# Antibody Fv designs against ferrous iron transport protein A

The target is ferrous iron transport protein A from Sphingosinicellaceae.

Target sequence: MRTLNDLRRGERAVIARIAGVGGDEITVRRLHEMGFDDGVEVEMLHRGPVGGDPLALRVGSMVVGLRKALAGMIEIEAAAAFAEAAE

Starting Fv, numbered sequentially along each chain: VH: DVHLQESGPGLVKPSQSLSLTCYVTGYSITSGHSWTWIRQFPGNKLEWMGYITFNGNTYYNPSLKNRISITRDTSKNQFFLKLNSVTAEDTASYYCAALMDLFTTDMDYWGQGTTLTVSS VL: QIVLTQSPAIMSASPGEKVTLTCSASSTVSNIAMYWYQQKPGSSPKLWIYSTSNLASGVPARFSGSGSGTSYSLTISSLEAEDGASYFCHQQSQSPFTFGGGTKLEIK

The two are predicted to dock like this:
């Protein structure tokens, strides 16, 4: 299973599932407020210098930080690979 | 350089509302974090009361449902706690804070705390 | 609703001793969302350990954290006089976010 934590710099992907992430409804609601939702495209911009944590992600017009552990709970789909191939 | 400071009345009568202000400097409350209220009772027990996120959304401890309101004034870089219908059980030290969570790796920030006594 | 139980409420130990503080949860806590705070009298709590085992900035290497599920611990490998404080576990795995009752560590 690929997650947001598997993204390389510049790679795009589509969120597969947000429901149940973090085991807490507040975490999912905060993700939704930042623009994360099923089917939304994200781009990994860069990672922090210590342990590759946090990830800086583009979501719509926002740049959002996620800790590596949370990113590892967010499943993605191959839409980023499809988009790269079409370019 | 991030600094949080609570301000409030010190003493509130039973059944009234307590109102606290958190003054934030060195970081814009709209730039990130969850701007949190935590209280510490006599005997040292800590309670997470709720927070307002940098986007302006609020989340509350269900134990305080219908009594608590957290708001902000982004032009003054301040956020507020209002707790209605207080009793002696609400006597505590109140902290404003920005806690580390699953969204940040910044060190957490706490105010010095302010003691609030509910007494007739 | 996750109750974090820290026992005993007060613990005494001498410099140089190994000390283990425990935190027991009433239901499973995700280990990425378990935290420890240190508090000295007259001061606010300070983040000490995050995500079970990661030391916050400036925390001495003699501290470590471990655990999973419902059982978590903070260990001091060789106690120093400056370690006297109250230590609280804290979970952000399930709303409402909760703290343990704390253990006050007193240096003999």
């Amino acid at each position: 299973m690929r997650t947001l934590n598997d993204l390389r710099r510049g790679e795009r992907a589509v969120i597969a599932r947000i429901a149940g992430v973090g085991g807490d409804e507040i975490t999912v609601r905060r993700l939704h407020e930042m623009g994360f939702d099923d089917g939304v495209e994200v781009e990994m911009l860069h990672r922090g210098p210590v342990g590759g944590d946090p990830l800086a992600l583009r979501v719509g017009s926002m740049v959002v930080g996620l800790r590596k552990a949370l990113a590892g709970m967010i499943e993605i789909e191959a839409a980023a690979a499809f988009a790269e191939a079409a370019e | 350089d991030v600094h949080l400071q609570e301000s409030g009345p010190g003493l509130v009568k039973p059944s009234q509302s307590l109102s606290l202000t958190c003054y934030v400097t060195g970081y814009s409350i709209t730039s990130g974090h969850s701007w949190t209220w935590i209280r510490q009772f006599p005997g040292n027990k800590l309670e997470w009361m709720g927070y307002i996120t940098f986007n302006g959304n609020t989340y509350y401890n269900p134990s305080l449902k219908n009594r608590i309101s957290i708001t902000r004034d982004t032009s003054k870089n301040q956020f507020f706690l209002k707790l209605n219908s207080v009793t002696a059980e609400d006597t505590a030290s109140y902290y404003c804070a920005a806690l580390m969570d699953l969204f940040t790796t910044d060190m957490d920030y706490w105010g010095q705390g302010t003691t609030l006594t509910v007494s007739s | 609703q996750i109750v974090l139980t820290q026992s005993p409420a007060i613990m005494s130990a001498s410099p140089g001793e190994k000390v283990t503080l425990t935190c027991s949860a009433s239901s499973t806590v995700s280990n990425i969302a378990m935290y420890w705070y240190q508090q000295k009298p007259g001061s606010s709590p300070k983040l000490w350990i995050y995500s079970t085992s990661n030391l916050a900035s400036g925390v001495p290497a003699r501290f470590s954290g471990s655990g999973s599920g419902t059982s978590y611990s903070l260990t001091i490998s060789s106690l120093e006089a400056e370690d006297g404080a109250s230590y609280f576990c804290h979970q952000q795995s399930q709303s409402p976010f909760t703290f343990g009752g704390g253990t006050k560590l007193e240096i003999k």

All structures and binding effects described here are predicted by computation, and none has been measured in the laboratory.

## CDR-H3 and the target's Arg67

When VH L102R + VL Y50R is introduced, the predicted complex is much weaker than with the starting Fv, which stays the incumbent. VH Leu102 originally rests on target Leu70 and forms a backbone hydrogen bond with target Arg67, which VL Tyr50 also touches. The variant cannot be placed reliably, but adding positive charges beside an arginine plausibly causes repulsion.

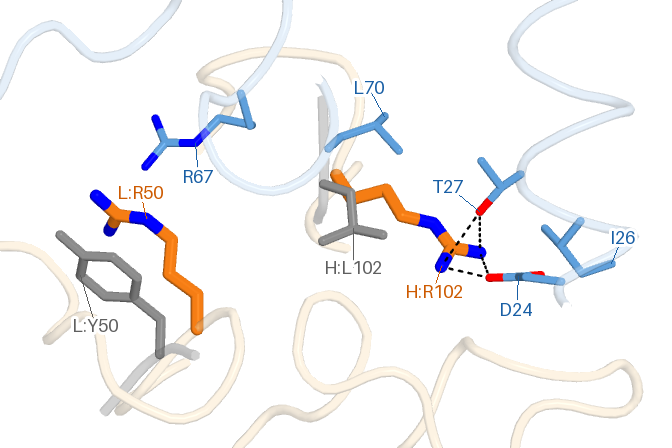
VH L102R + VL Y50R near target Thr27, Arg67 and Leu70, with old side chains in gray, new ones in orange and target residues in blue. Each close-up shows one of several predicted models, with close polar atoms joined by dashes; the text counts only contacts that most of the models share.

The binder is altered by VH L102W + VH T105G, and its modelled grip loosens sharply. The incumbent's VH Thr105 lies against target Pro54 and Arg67, while the variant has no dependable pose. Glycine may cost that packing and make the loop floppier, and tryptophan, like arginine, may be too large to replace Leu102.

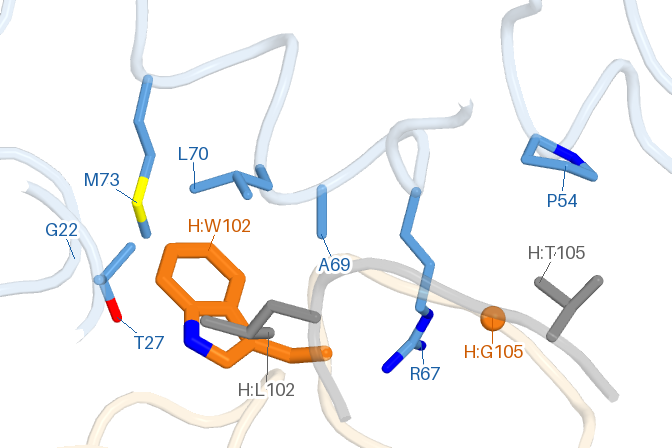
VH L102W + VH T105G laid onto the earlier pose, near target Pro54, Arg67 and Leu70.

## CDR-H2, CDR-L3 and their neighbors

Predicted binding under VH T53N + VL S93N is severely impaired. In the incumbent, VH Thr53 leans on target Arg30, and VL Ser93 grazes target Gly22 and Asp24. The variant's placement is uncertain, so contacts cannot show why these modest polar changes cost so much.

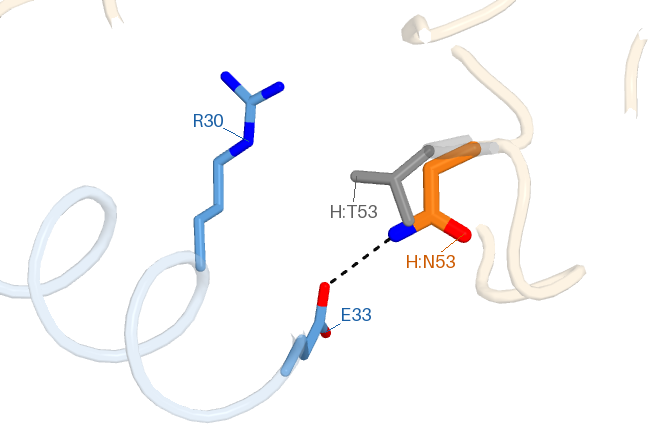
VH T53N beside target Arg30 and Glu33.

Variant VH N55L + VL Q94R is predicted to enhance affinity and becomes the incumbent. VH Asn55 only brushes target Glu33, whereas leucine settles against both Glu33 and Met62, probably burying more nonpolar surface. VL Arg94 stays peripheral, lightly touching target Gly23 as well as the Asp24 that glutamine reached. Its charge may suit that acidic neighborhood, so either substitution could contribute.

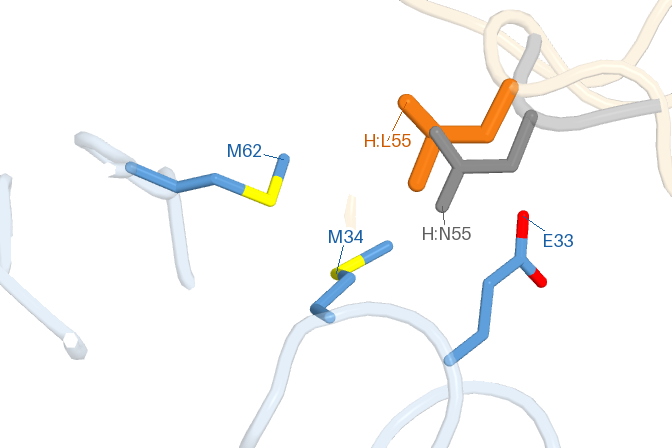
VH N55L beside target Glu33, Met34 and Met62.

With VH S34D + VL S93F applied, binding is expected to fall steeply. VH Ser34 hydrogen-bonds to target Arg30 in the incumbent, and VL Ser93 skims the target's Gly22–Asp24 loop. No trustworthy pose emerges for the variant. Aspartate could in principle pair with Arg30, but VH Asp101 already supplies an acid there, and phenylalanine may crowd the loop.

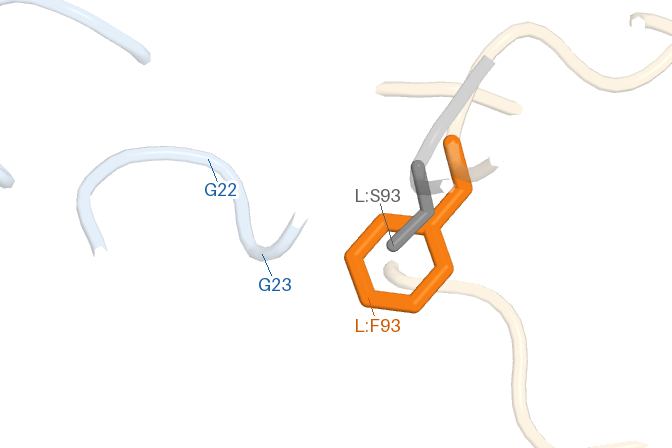
VL S93F beside target Gly22 and Gly23.

Computed binding with VH Y59K + VH T105D worsens greatly. VH Tyr59 spreads over target Ile26, Arg29 and Arg30 and hydrogen-bonds to Glu33, while VH Thr105 touches target Pro54. The variant's position is unresolved. Lysine likely trades a broad ring for an unwelcome charge near the arginines, and aspartate may be a poor partner for the nonpolar proline.

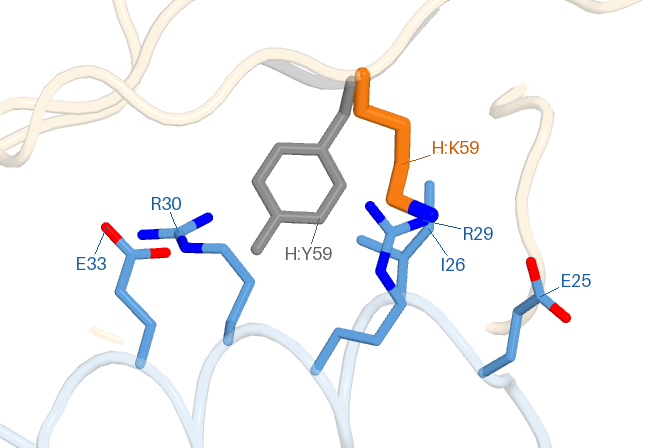
VH Y59K laid onto the earlier pose, near target Ile26, Arg29, Arg30 and Glu33.

## CDR-L1, CDR-L2 and the tip of CDR-H2

When VL A33S + VL S51I is introduced, the modelled complex is tighter, and this design takes over as the incumbent. VL Ser51 has no lasting target contact by this stage, but isoleucine reaches target Arg67 and Ala69. Neither residue at VL position 33 engages the target steadily, and VH Thr53 loses contact with target Glu33. The added nonpolar packing is the likelier source of the gain, though it is not tested alone.

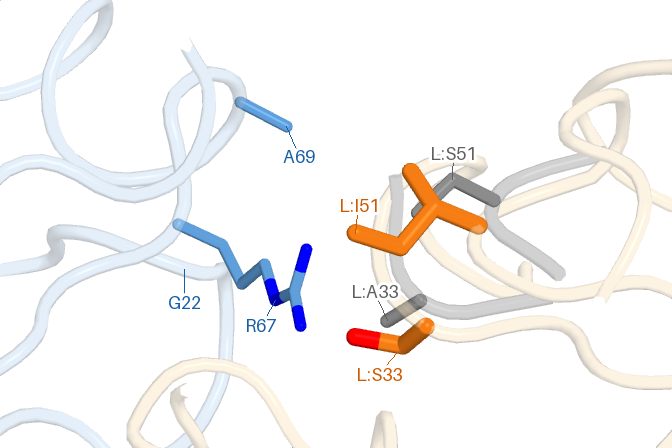
VL S51I + VL A33S near target Gly22, Arg67 and Ala69.

The binder is altered by VH L55T + VL S33G, which greatly loosens its predicted grip. The shorter threonine gives up leucine's contact with target Glu33 and scarcely reaches Met62. Glycine, like VL Ser33, makes no stable contact, but may increase loop flexibility. New contacts from VH Tyr51 to target Arg30 and from VL Ser95 to target Asp24 do not compensate.

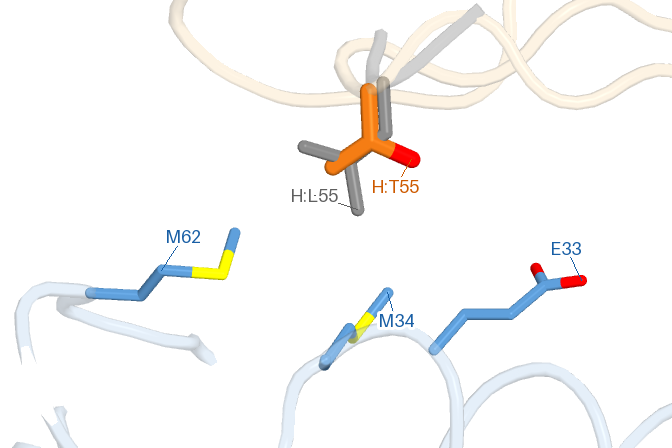
VH L55T beside target Glu33, Met34 and Met62.

Modelled binding under VH F54I + VL I51V is impaired. VH Phe54 rests against target Met34, a contact isoleucine does not sustain. Valine at VL position 51 loses target Arg67 and only grazes Ala69. VH Thr53 also leaves target Arg30, and VH Tyr59 leaves target Ile26. Both replacements stay hydrophobic but are smaller, suggesting that reach matters.

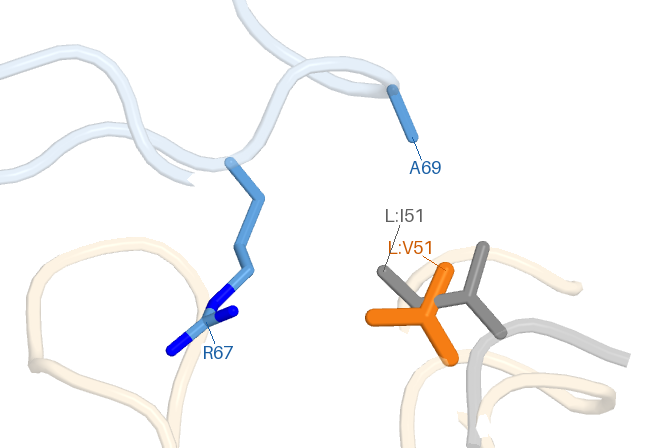
VL I51V beside target Arg67 and Ala69.

Variant VH L55I + VL S30R is predicted to lower affinity. Isoleucine keeps leucine's contacts with target Glu33 and Met62 and adds Met34. Where VL Ser30 just brushes target Gly22, arginine hydrogen-bonds to its backbone and lies along Gly22 and Gly23. VH Phe103 also gains target Thr27. These richer contacts do not explain the decline, and the incumbent stands.

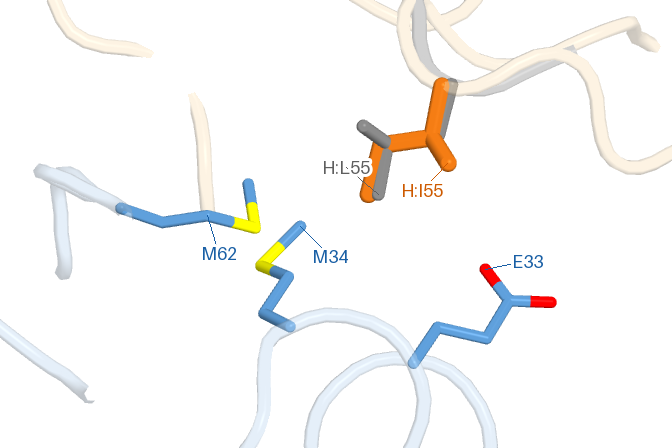
VH L55I beside target Glu33, Met34 and Met62.

## CDR-L3 and the target's Gly22–Ile26 stretch

With VL S93G applied, binding is expected to stay about the same, and the incumbent keeps its serine. Ser93 lightly touches target Gly22, Gly23 and Asp24, and glycine retains only a faint contact with Asp24. The side chain apparently contributes little, although the earlier pairs leave open whether a larger one fits.

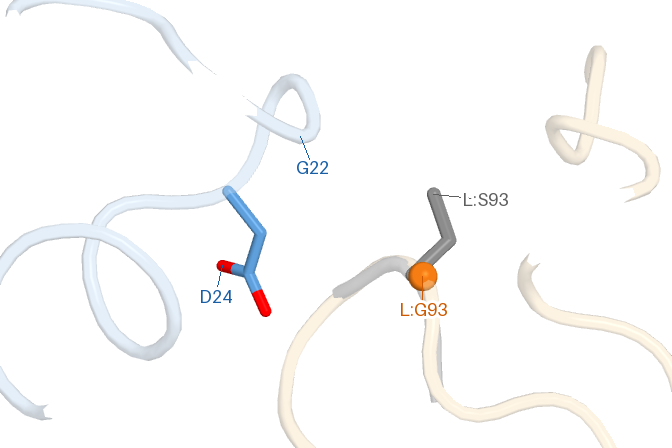
VL S93G beside target Gly22 and Asp24.

Predicted binding with VL F97I improves, making this design the incumbent. Both phenylalanine and isoleucine sit against target Ile26, so the visible changes lie elsewhere. VH Tyr51 gains a hydrogen bond to target Arg29, VH Asp101 closes against target Arg30, and VH Leu102 meets target Thr27. Meanwhile VH Ser34 and Thr53 lose their contacts with target Arg30, and VH Leu55 leaves target Met62. The smaller side chain may let the target settle more favorably between the two chains.

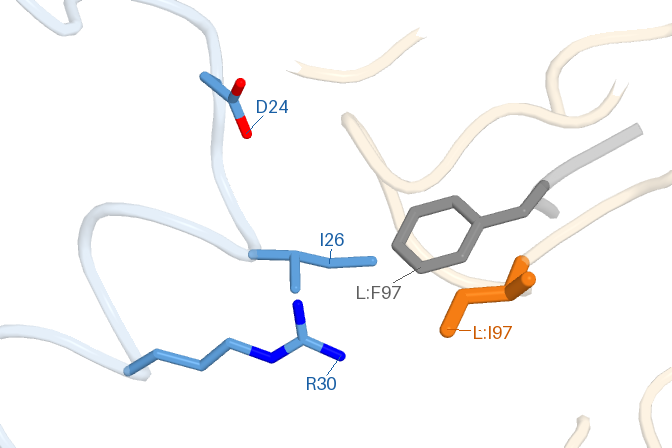
VL F97I near target Asp24, Ile26 and Arg30.

## Polar groups around the target's charged residues

When VL Y50F is introduced, the computed complex is essentially no different, and the substitution is not kept. Either ring at this framework position makes only glancing contact with target Arg67, so the hydroxyl seems dispensable.

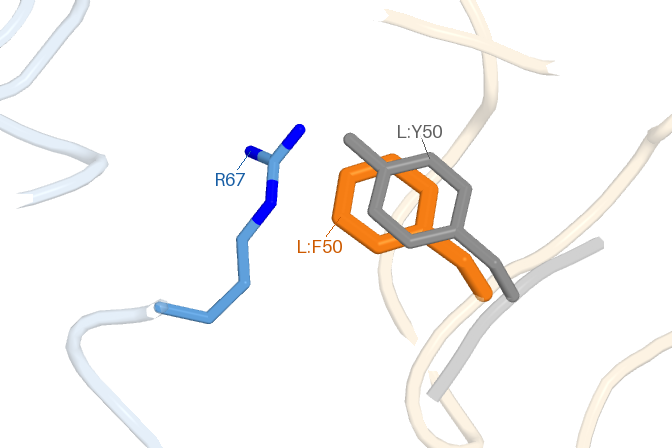
VL Y50F beside target Arg67.

The binder is altered by VH D106N + VL S33G, and its predicted grip loosens. VL Ser33 now hydrogen-bonds to target Asp24, which glycine merely brushes. VL Ser30, Ile32 and Ile51 lose contact with target Asp24, Ala69 and Arg67 respectively, while VH Leu55 and Asn57 gain target Glu33. VH residue 106 touches target Arg67 only lightly in either form, but removing its charge could weaken a longer-range attraction. The cost may come from either substitution.

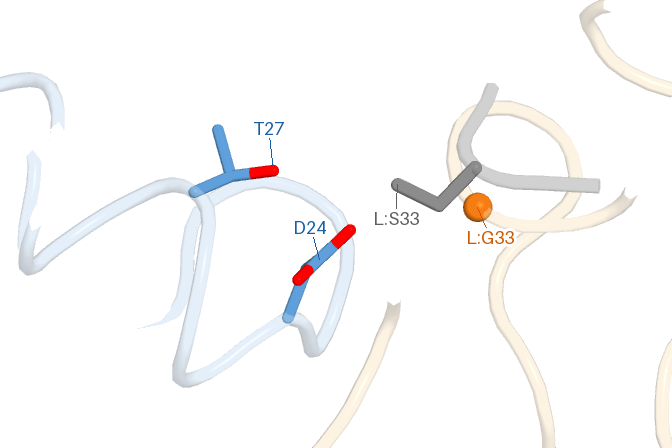
VL S33G near target Asp24 and Thr27.

Modelled binding under VH Y51D is roughly preserved, and the incumbent remains. Tyrosine hydrogen-bonds to target Arg29 and Arg30, whereas aspartate holds no steady contact. VH Leu55 gains contact with target Glu33, and VL Ser30 bonds to the backbone of target Gly22. These additions, or aspartate's attraction to the arginines, may offset the loss.

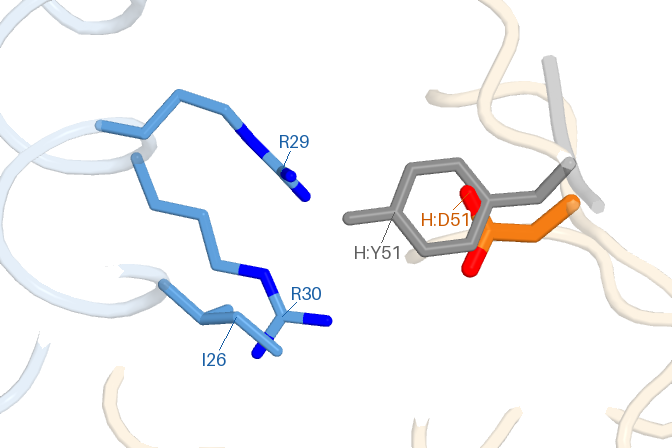
VH Y51D near target Ile26, Arg29 and Arg30.

## What the target wants from a binder

The best design overall carries VH N55L + VL A33S + VL S51I + VL Q94R + VL F97I. It is predicted to bind far better than the starting Fv, with a confidently modelled interface.

Final sequence: VH: DVHLQESGPGLVKPSQSLSLTCYVTGYSITSGHSWTWIRQFPGNKLEWMGYITFLGNTYYNPSLKNRISITRDTSKNQFFLKLNSVTAEDTASYYCAALMDLFTTDMDYWGQGTTLTVSS VL: QIVLTQSPAIMSASPGEKVTLTCSASSTVSNISMYWYQQKPGSSPKLWIYITSNLASGVPARFSGSGSGTSYSLTISSLEAEDGASYFCHQQSRSPITFGGGTKLEIK

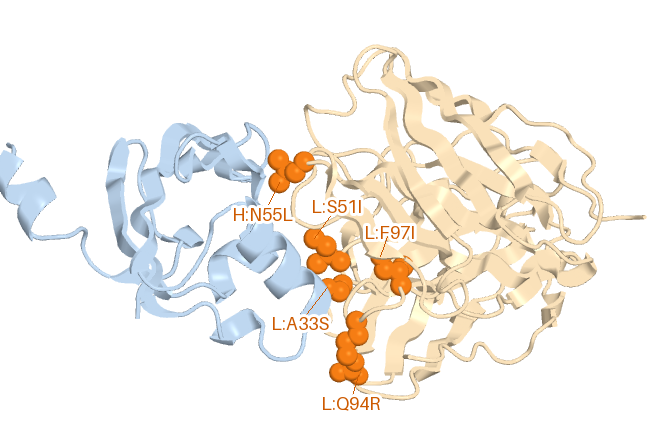
The whole final complex, with the target in pale blue, the binder in pale orange and side chains that differ from the start as orange spheres.

The predictions favor an interface centered on CDR-H3. VH Phe103 lies against target Arg30, Leu31, Met34, Leu66 and Leu70, and VH Asp101 forms a salt bridge with Arg30, though neither binder residue is ever varied. VH Leu102 covers target Thr27 and Leu70, VH Thr105 meets target Pro54, and this stretch of the loop makes backbone hydrogen bonds to target Arg67.

Around that core, the models favor aromatic rings at VH 54 and 59, facing target Met34 and Arg29/Glu33 respectively. They also favor leucine at VH 55, isoleucine at VL 51 against target Arg67 and Ala69, and serine at VL 33 to bond with target Asp24. The only gain isolated to one substitution is isoleucine for phenylalanine at VL 97, beside target Ile26. VH 51, VL 50 and VL 93 each tolerate the replacement tested alone.

The predictions argue against added positive charge near the target's arginines, bulkier residues at VH 102 or VL 93, glycine at VL 33, and trimming the hydrophobic side chains at VH 54, VH 55 or VL 51. All of these warnings come from paired substitutions, so each is provisional.